# Designing an antibody Fv against a halobacterial output domain

The target is a halobacterial output domain-containing protein from Haloferax: MPAEKVPLSIAVVEAVADAQRLDPLNLPAPLTDAVDPDALDALFRNGTGHVSFDYCGNKVTAGADGSVEVTPLKEV

The starting Fv, numbered sequentially along each chain, is: VH: QVQLQQSGAELVRPGTSVKMSCKAAGYTSTSLNLGWIKQRPGHGLEWIGDIYLRRRNVNYNEKFKVKATLTADTSSVTAYMQLSSLTSEDSAIYYCTRSIVTGFLYWGQGTLVTVSA VL: DIVMTQSPSSLAMSVGQKVTLSCKSSQSLFHYQLGKQALAWYQQKPGQSPKMLVYFDFKRFSGVPDRFIGSGSGTDFTLTISSVQAEDLADYFCQQGYRRPFTFGAGTKLELK

This is the structural model for those sequences.
Amino acid sequence: MPAEKVPLSIAVVEAVADAQRLDPLNLPAPLTDAVDPDALDALFRNGTGHVSFDYCGNKVTAGADGSVEVTPLKEV
Amino acid sequence: QVQLQQSGAELVRPGTSVKMSCKAAGYTSTSLNLGWIKQRPGHGLEWIGDIYLRRRNVNYNEKFKVKATLTADTSSVTAYMQLSSLTSEDSAIYYCTRSIVTGFLYWGQGTLVTVSA
Amino acid sequence: DIVMTQSPSSLAMSVGQKVTLSCKSSQSLFHYQLGKQALAWYQQKPGQSPKMLVYFDFKRFSGVPDRFIGSGSGTDFTLTISSVQAEDLADYFCQQGYRRPFTFGAGTKLELK
Repeated sequence: MPAEKVPLSIAVVEAVADAQRLDPLNLPAPLTDAVDPDALDALFRNGTGHVSFDYCGNKVTAGADGSVEVTPLKEV
Repeated sequence: QVQLQQSGAELVRPGTSVKMSCKAAGYTSTSLNLGWIKQRPGHGLEWIGDIYLRRRNVNYNEKFKVKATLTADTSSVTAYMQLSSLTSEDSAIYYCTRSIVTGFLYWGQGTLVTVSA
Repeated sequence: DIVMTQSPSSLAMSVGQKVTLSCKSSQSLFHYQLGKQALAWYQQKPGQSPKMLVYFDFKRFSGVPDRFIGSGSGTDFTLTISSVQAEDLADYFCQQGYRRPFTFGAGTKLELK
């Protein structure tokens, strides 16, 4: 289990906001444009693994352990 | 498990300052936002501000911008709040919170500040 | 600042009764970037710190009993306790997370008869 009971969808929003140096409340698009937040929250149960998707100009990789890695898709 | 551990009660004189702490026990990352909330009988709950530990970015409620100073020590994953120029209106319980985009997920036990002449 | 108005200020109920608490905001709390109603509910038992019950889009926080049900939209929000238990004696606060400064309602005190 993660040390903190934060839904993965929220962890993603906060990690992407951090990478863009923005307040999460000011992200340019809602998470639901990229992925179903409820599906993301329920995805891993007690398993291992990760999922990757594009969101707000980033490749986002979210793990079953609650980790989120954010990498810009391309420098423009 | 994760816990917000706040410093102990303070009995202080008017016109002085007090500095309280909030240790995010069980966290190993500094990618977290910690908030501070004041509670007095008859005045409800008031959000003071928050700090993002990794970059030490601070947001203040304008009402508290002069009164409160938020700082952090990232190596110990600890946030601090200093209250200056204390008056009786500063007598309250001050909560530290784990702030996430959807609200205040965890609350510390509170630090009681009593300002007495 | 966004004003949060709670009603009633206090309420006395018997075990097993349904309780409905109201929270109204001075403006819409639907946050486009989050796609969520930016409204949370907290419970504070006597002598304790507040605890999160319900976060945005009315999700119950981990470990919160099913009897706590958040609902609403726009400016009108409700916390329902479907069958009140003795341990539900507490103050209940709503909080908007739409924008800083974050603000709370004045609370509803639930007393058990």

All structures and binding effects described here are computed; none are measured.

## CDR-L1 and the heavy-chain loops

The first mutant, with H:I100Y, L:H31N, L:Y32F and L:L34F, is predicted to show far stronger binding than the starting Fv. (H: and L: mark the antibody chains; target residues have no prefix.) H:Y100 keeps I10 and adds V6 and E14, while L:F32 extends from P30 across P28 and A29. L:F34 settles against the helix at S9, I10 and V13, which leucine only grazed, and L:N31 eases away from L25. Broader nonpolar contact probably helps, though no single substitution can take the credit. This becomes the parent sequence.

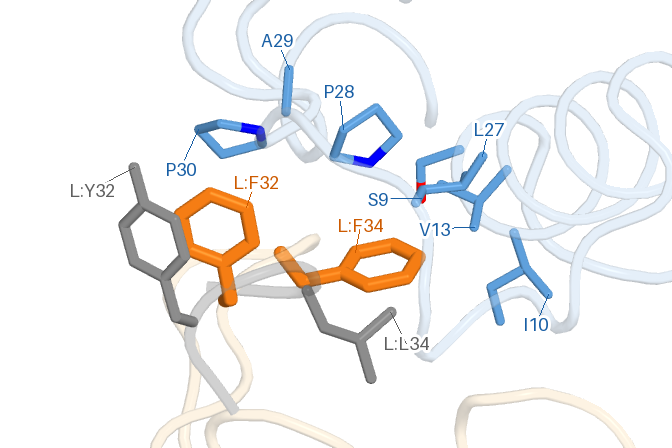
L:L34F and L:Y32F near I10, V13 and P28–P30, with old side chains gray, new ones orange and target residues blue. In every panel, a dashed line is a polar contact in that particular model; the discussion ignores those that don't recur across predictions.

The L:F32T mutant is predicted to bind worse, so the parent stays. Threonine merely brushes P30 and T32 where the ring covered P28–P30, and L:Q33 loses its hydrogen bond to the L25 backbone. This proline-rich loop seems to prefer a broad aromatic face.

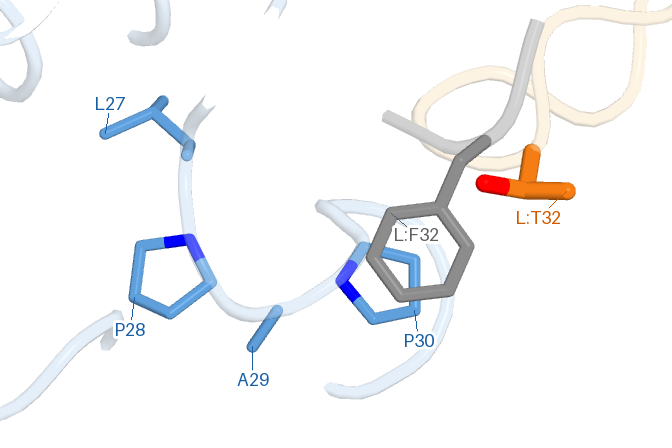
L:F32T beside P28, A29 and P30.

Given H:Y27F, the Fv is expected to bind about the same, and the parent is retained. Either ring rests against E4, suggesting that the hydroxyl matters little here. Elsewhere, D18 loses its polar bonds to H:Y52 and H:R54 but gains contact with H:S31.

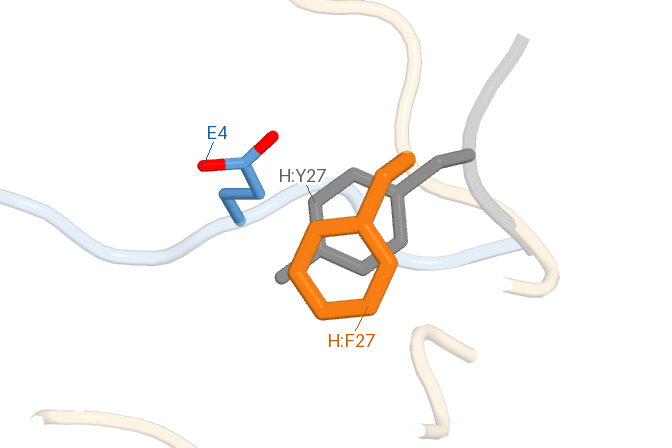
H:Y27F beside E4.

The computed effect of L:G35Q is favorable. Glycine has no lasting contact, whereas glutamine reaches P30 and T32, plausibly extending the surface that CDR-L1 covers. The substitution joins the parent sequence.

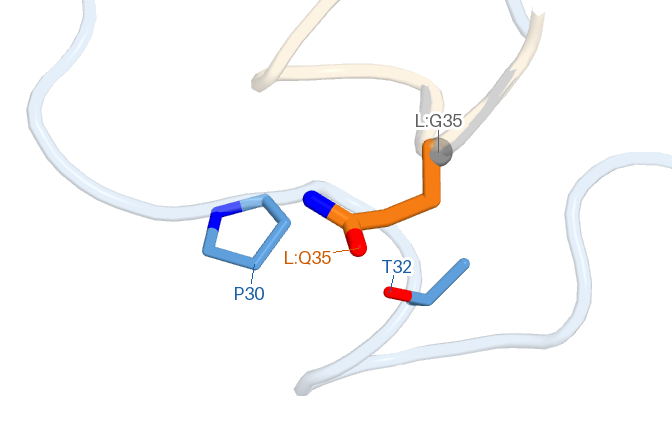
L:G35Q beside P30 and T32.

## Around D18, D23 and the I10 helix

For H:Y52R, H:S99R, L:Y55G and L:F61G together, the prediction is far weaker binding. H:R52 trades tyrosine's hold on D18 for the L22 backbone, and H:R99 gains a salt bridge to D23. The glycines give up contacts around P7 and I10, and L:F32 slips off P28 and A29. The new polar bonds apparently cannot repay those losses, and the set is dropped.

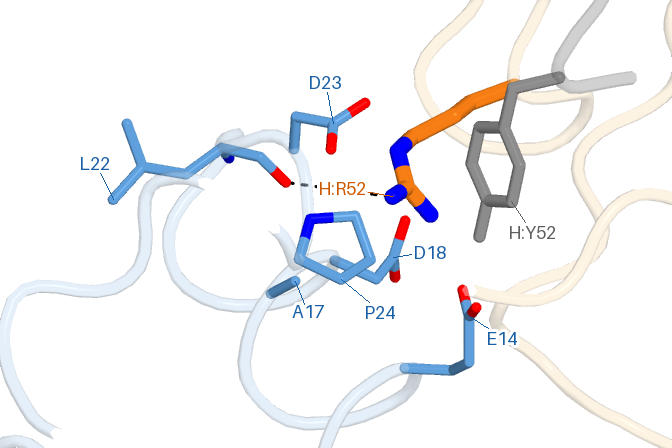
H:Y52R near D18, L22 and D23.

With L:R100H, the Fv is expected to bind less tightly. Histidine, shorter and mostly neutral, loses the salt bridge to D23, and a new hydrogen bond there from H:N59 seems a poor replacement. Arginine stays.

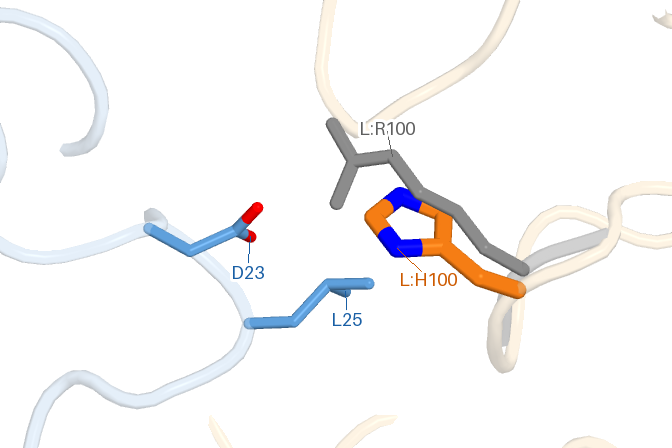
L:R100H beside D23 and L25.

The mutant combining H:Y27D, H:L105M and L:F34N is predicted to show far weaker binding and is discarded. It cannot be placed reliably on the target, so new contacts offer no explanation. Judging from the parent, aspartate might repel E4, and asparagine would suit I10 and V13 poorly.

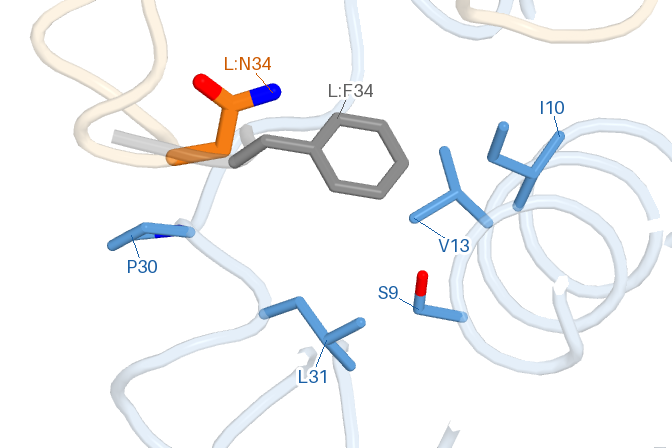
L:F34N laid onto the parent's pose, near S9, I10 and V13.

## CDR-H3, the target's N-terminus and L25

The mutant carrying H:S31A, H:Y100R and L:F30L binds better in the prediction and becomes the parent sequence. Where tyrosine hydrogen-bonded to E4, H:R100 forms salt bridges with E4 and E14 while still lying against V6. Neither H:A31 nor L:L30 makes steady contact, so charge pairing is the likeliest cause, though it is not isolated. The gain comes despite some lost contacts, including that of L:Q35 with P30.

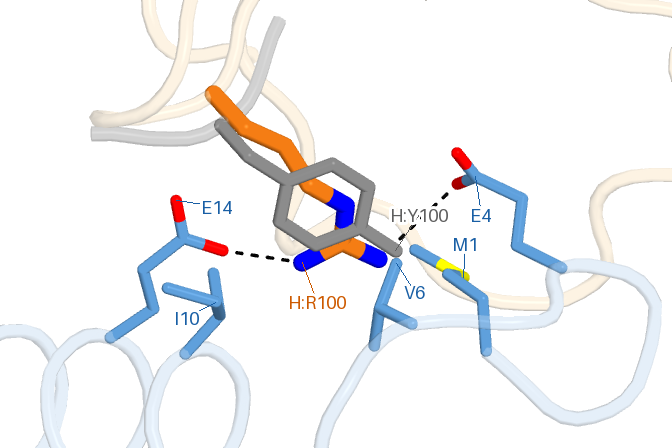
H:Y100R among E4, V6, I10 and E14.

If the Fv receives H:G26F, H:Y52V, H:R98Y and L:F102I, it is expected to bind far worse. H:V52 lets go of D18, H:Y98 loses arginine's salt bridge to E4, and L:I102 no longer reaches L25, while H:F26 only skims A3. The cost is probably spread over these sites, and the parent stands.

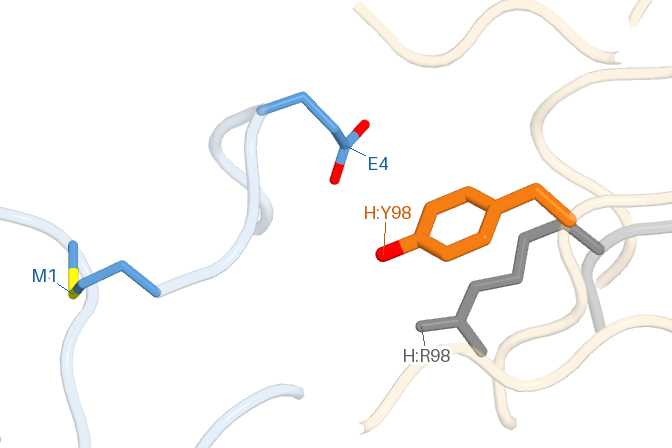
H:R98Y near M1 and E4.

On its own, L:N31W is computed to be strongly unfavorable and is not kept. Tryptophan leans on L25, which asparagine hardly reached, but H:V101 loses its own contact with that leucine. The bulky ring may be crowding a site that the heavy chain already serves.

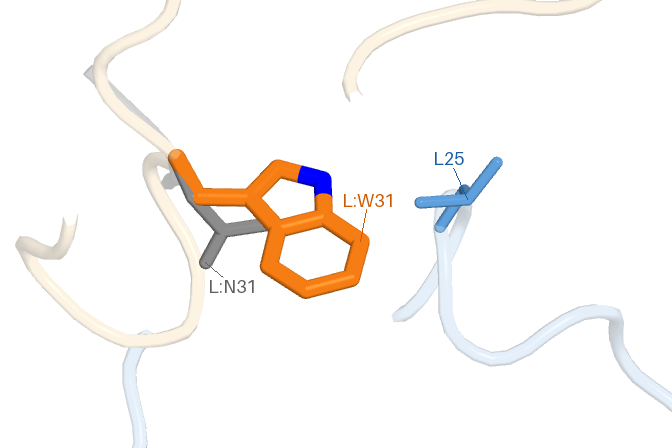
L:N31W beside L25.

Take H:R100L, H:L105V, H:Y106F and L:K36Y together: predicted binding is far worse. H:L100 touches V6, I10 and E14 but cannot form arginine's salt bridges, and L:Y36, though it gains P37, reduces the salt bridge with D38 to a hydrogen bond. Contacts at H:105 and H:106 change little, pointing to lost positive charge against an acidic target. The parent is unchanged.

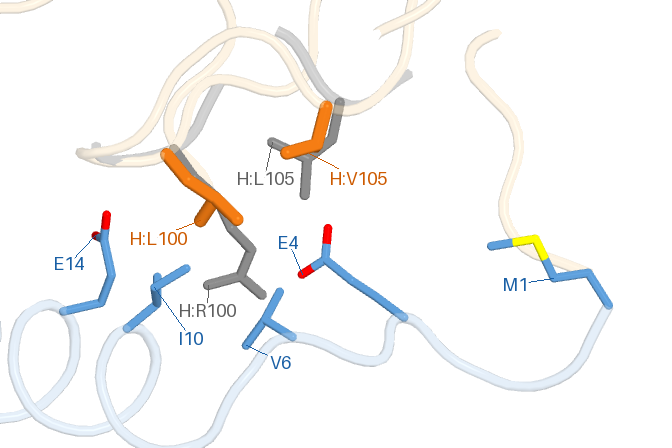
H:R100L and H:L105V near E4, V6, I10 and E14.

## The acidic rim and the P24–P30 stretch

With H:Y52V, H:L105Y and L:K59Y, the Fv is expected to bind less tightly, so none is adopted. H:Y105 sits more fully against V6, but H:V52 again abandons D18, and the H:R54 salt bridge goes too. L:Y59 offers D38 a hydrogen bond in place of a charge pair. The added packing appears too little to compensate.

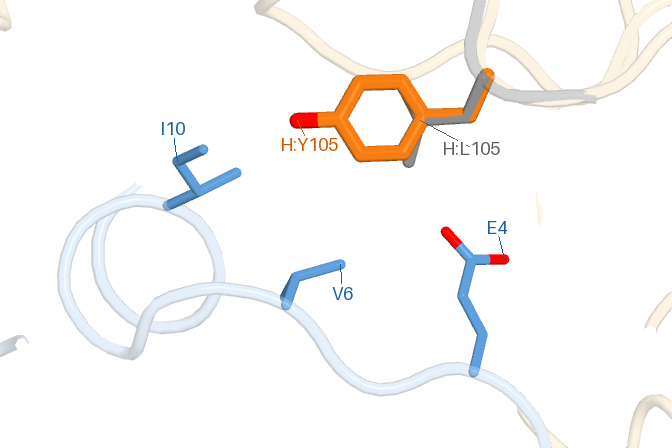
H:L105Y near E4, V6 and I10.

The mutant with H:A31H, H:V101E and L:F32L is predicted to show far weaker binding and is set aside. H:H31 gains A15 and D18, but H:E101 brings a negative charge beside E14, losing its backbone hydrogen bond there and its contact with L25. L:L32 retains only P30. Both repulsion and reduced loop coverage plausibly contribute.

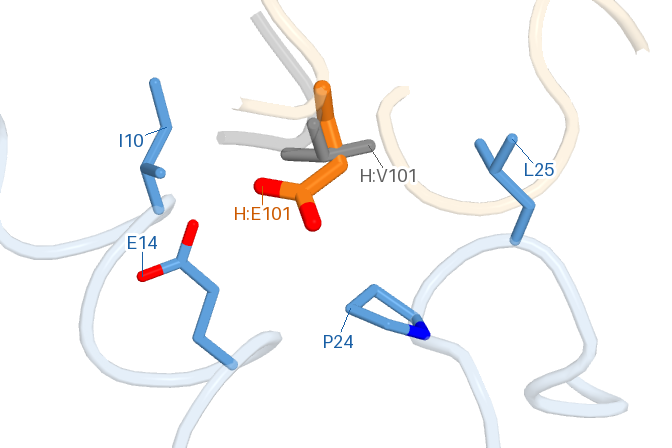
H:V101E near E14, P24 and L25.

The H:A31F, L:F32G and L:Y55F mutant binds far worse in the prediction. The new phenylalanines meet D18 and P7, respectively, but glycine leaves P28–P30 almost bare, and H:Y52 shifts from D18 to D23. This fits the earlier cost of removing the L:F32 ring alone, and the parent holds.

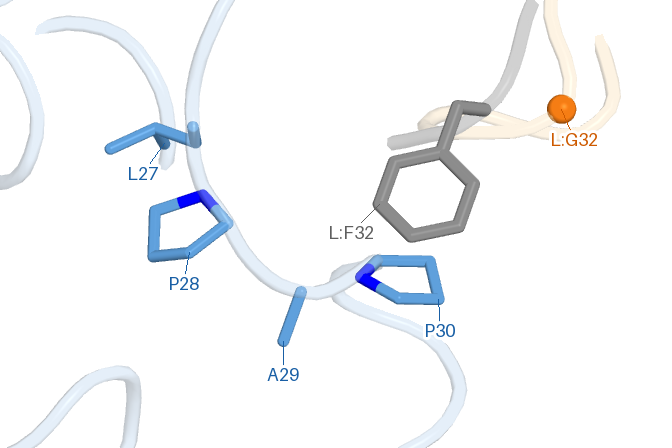
L:F32G beside P28, A29 and P30.

Given H:V101S, L:G97R and L:F102P, the Fv is expected to bind far worse. Serine keeps the backbone hydrogen bond to E14 and adds one from its side chain, but gives up P24 and L25. L:P102 also loses L25, which L:R97, like glycine, only grazes. Uncovering this nonpolar patch probably outweighs the extra bond, and the set is dropped.

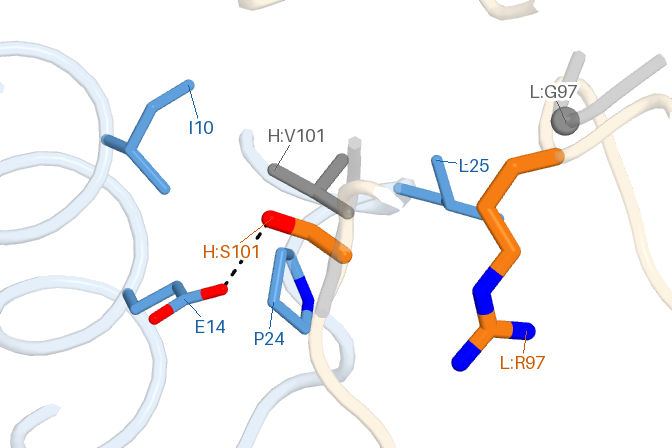
H:V101S and L:G97R near E14, P24 and L25.

## CDR-H2 and its neighbors

The combination of H:L32Y, H:R55Y, L:K59R and L:F102M is computed to be unfavorable. H:Y32 picks up M1, and L:R59 moves its salt bridge from D38 to D41. H:Y55 removes a like-charge encounter with R21, but swaps the D18 salt bridge for a hydrogen bond to that residue's backbone. That exchange, or the loose fit of L:M102 on L25, may explain the decline; the parent stays.

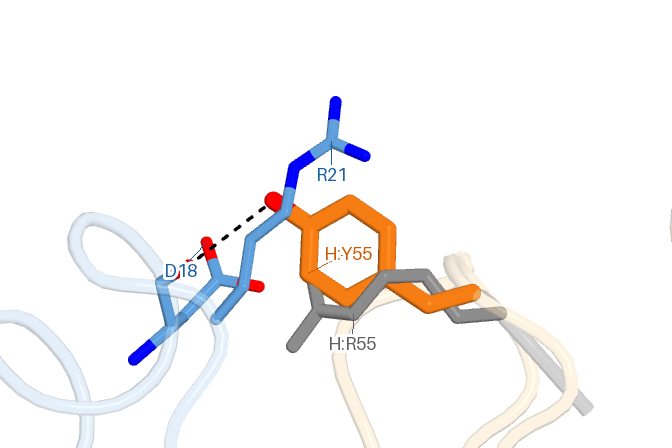
H:R55Y beside D18 and R21.

For H:L32Y, H:Y52R, H:R55K and L:N31W, the prediction is far weaker binding, and the mutant is discarded. No dependable binding geometry emerges, so its contacts cannot be read. L:N31W was costly alone, and the CDR-H2 substitutions replace residues that hold D18 in the parent.

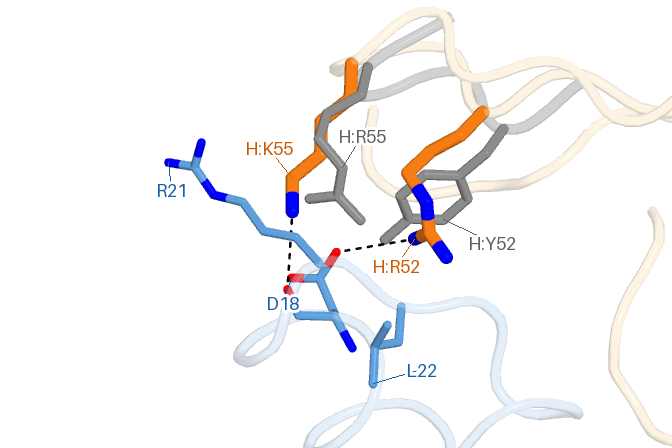
H:R55K and H:Y52R near D18, R21 and L22.

With H:Y27Q, H:R54L, H:V101I and L:Y55N, the Fv is expected to bind far less tightly. H:Q27 loses E4, H:L54 and the unchanged H:Y52 lose D18, and L:N55 gives up a faint contact with P7. H:I101 keeps P24 and L25 and reaches I10, but lacks the backbone hydrogen bond to E14. Extra nonpolar contact seemingly cannot replace these polar anchors, and the parent is retained.

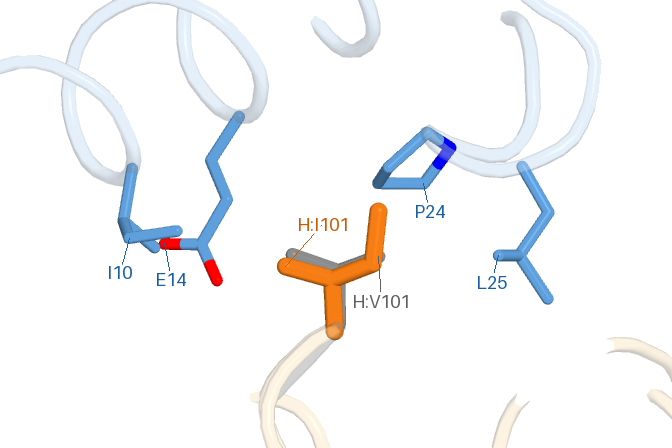
H:V101I among I10, E14, P24 and L25.

## The whole interface

The best design carries H:S31A, H:I100R, L:F30L, L:H31N, L:Y32F, L:L34F and L:G35Q. It has a confidently modelled interface and is predicted to bind far better than the starting Fv.

Its sequence is: VH: QVQLQQSGAELVRPGTSVKMSCKAAGYTSTALNLGWIKQRPGHGLEWIGDIYLRRRNVNYNEKFKVKATLTADTSSVTAYMQLSSLTSEDSAIYYCTRSRVTGFLYWGQGTLVTVSA VL: DIVMTQSPSSLAMSVGQKVTLSCKSSQSLLNFQFQKQALAWYQQKPGQSPKMLVYFDFKRFSGVPDRFIGSGSGTDFTLTISSVQAEDLADYFCQQGYRRPFTFGAGTKLELK

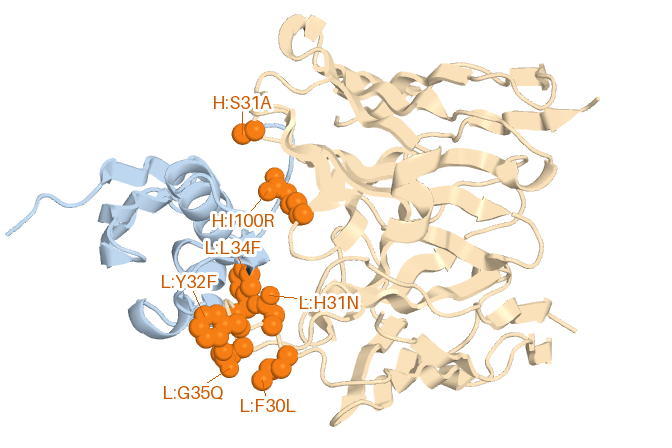
The final complex, with the target pale blue, the Fv pale orange and side chains that differ from the start as orange spheres.

The predictions favor positive side chains facing the target's acids: H:R100 between E4 and E14, H:R98 at E4, H:R54 and H:R55 at D18, L:R100 at D23, and L:K36 and L:K59 at D38. Of these, only L:R100 is tested alone. H:Y52 supports the D18 site with its ring and a hydrogen bond.

On the nonpolar surface, they favor aromatic rings at L:32 over P28–P30 and at L:34 against I10 and V13, with glutamine rather than glycine at L:35. Around L25, they favor a compact valine at H:101, its backbone bonded to E14, together with phenylalanine at L:102.

They argue against shrinking L:F32, putting tryptophan at L:31, placing an acid beside E14, or giving up salt bridges for a little more packing.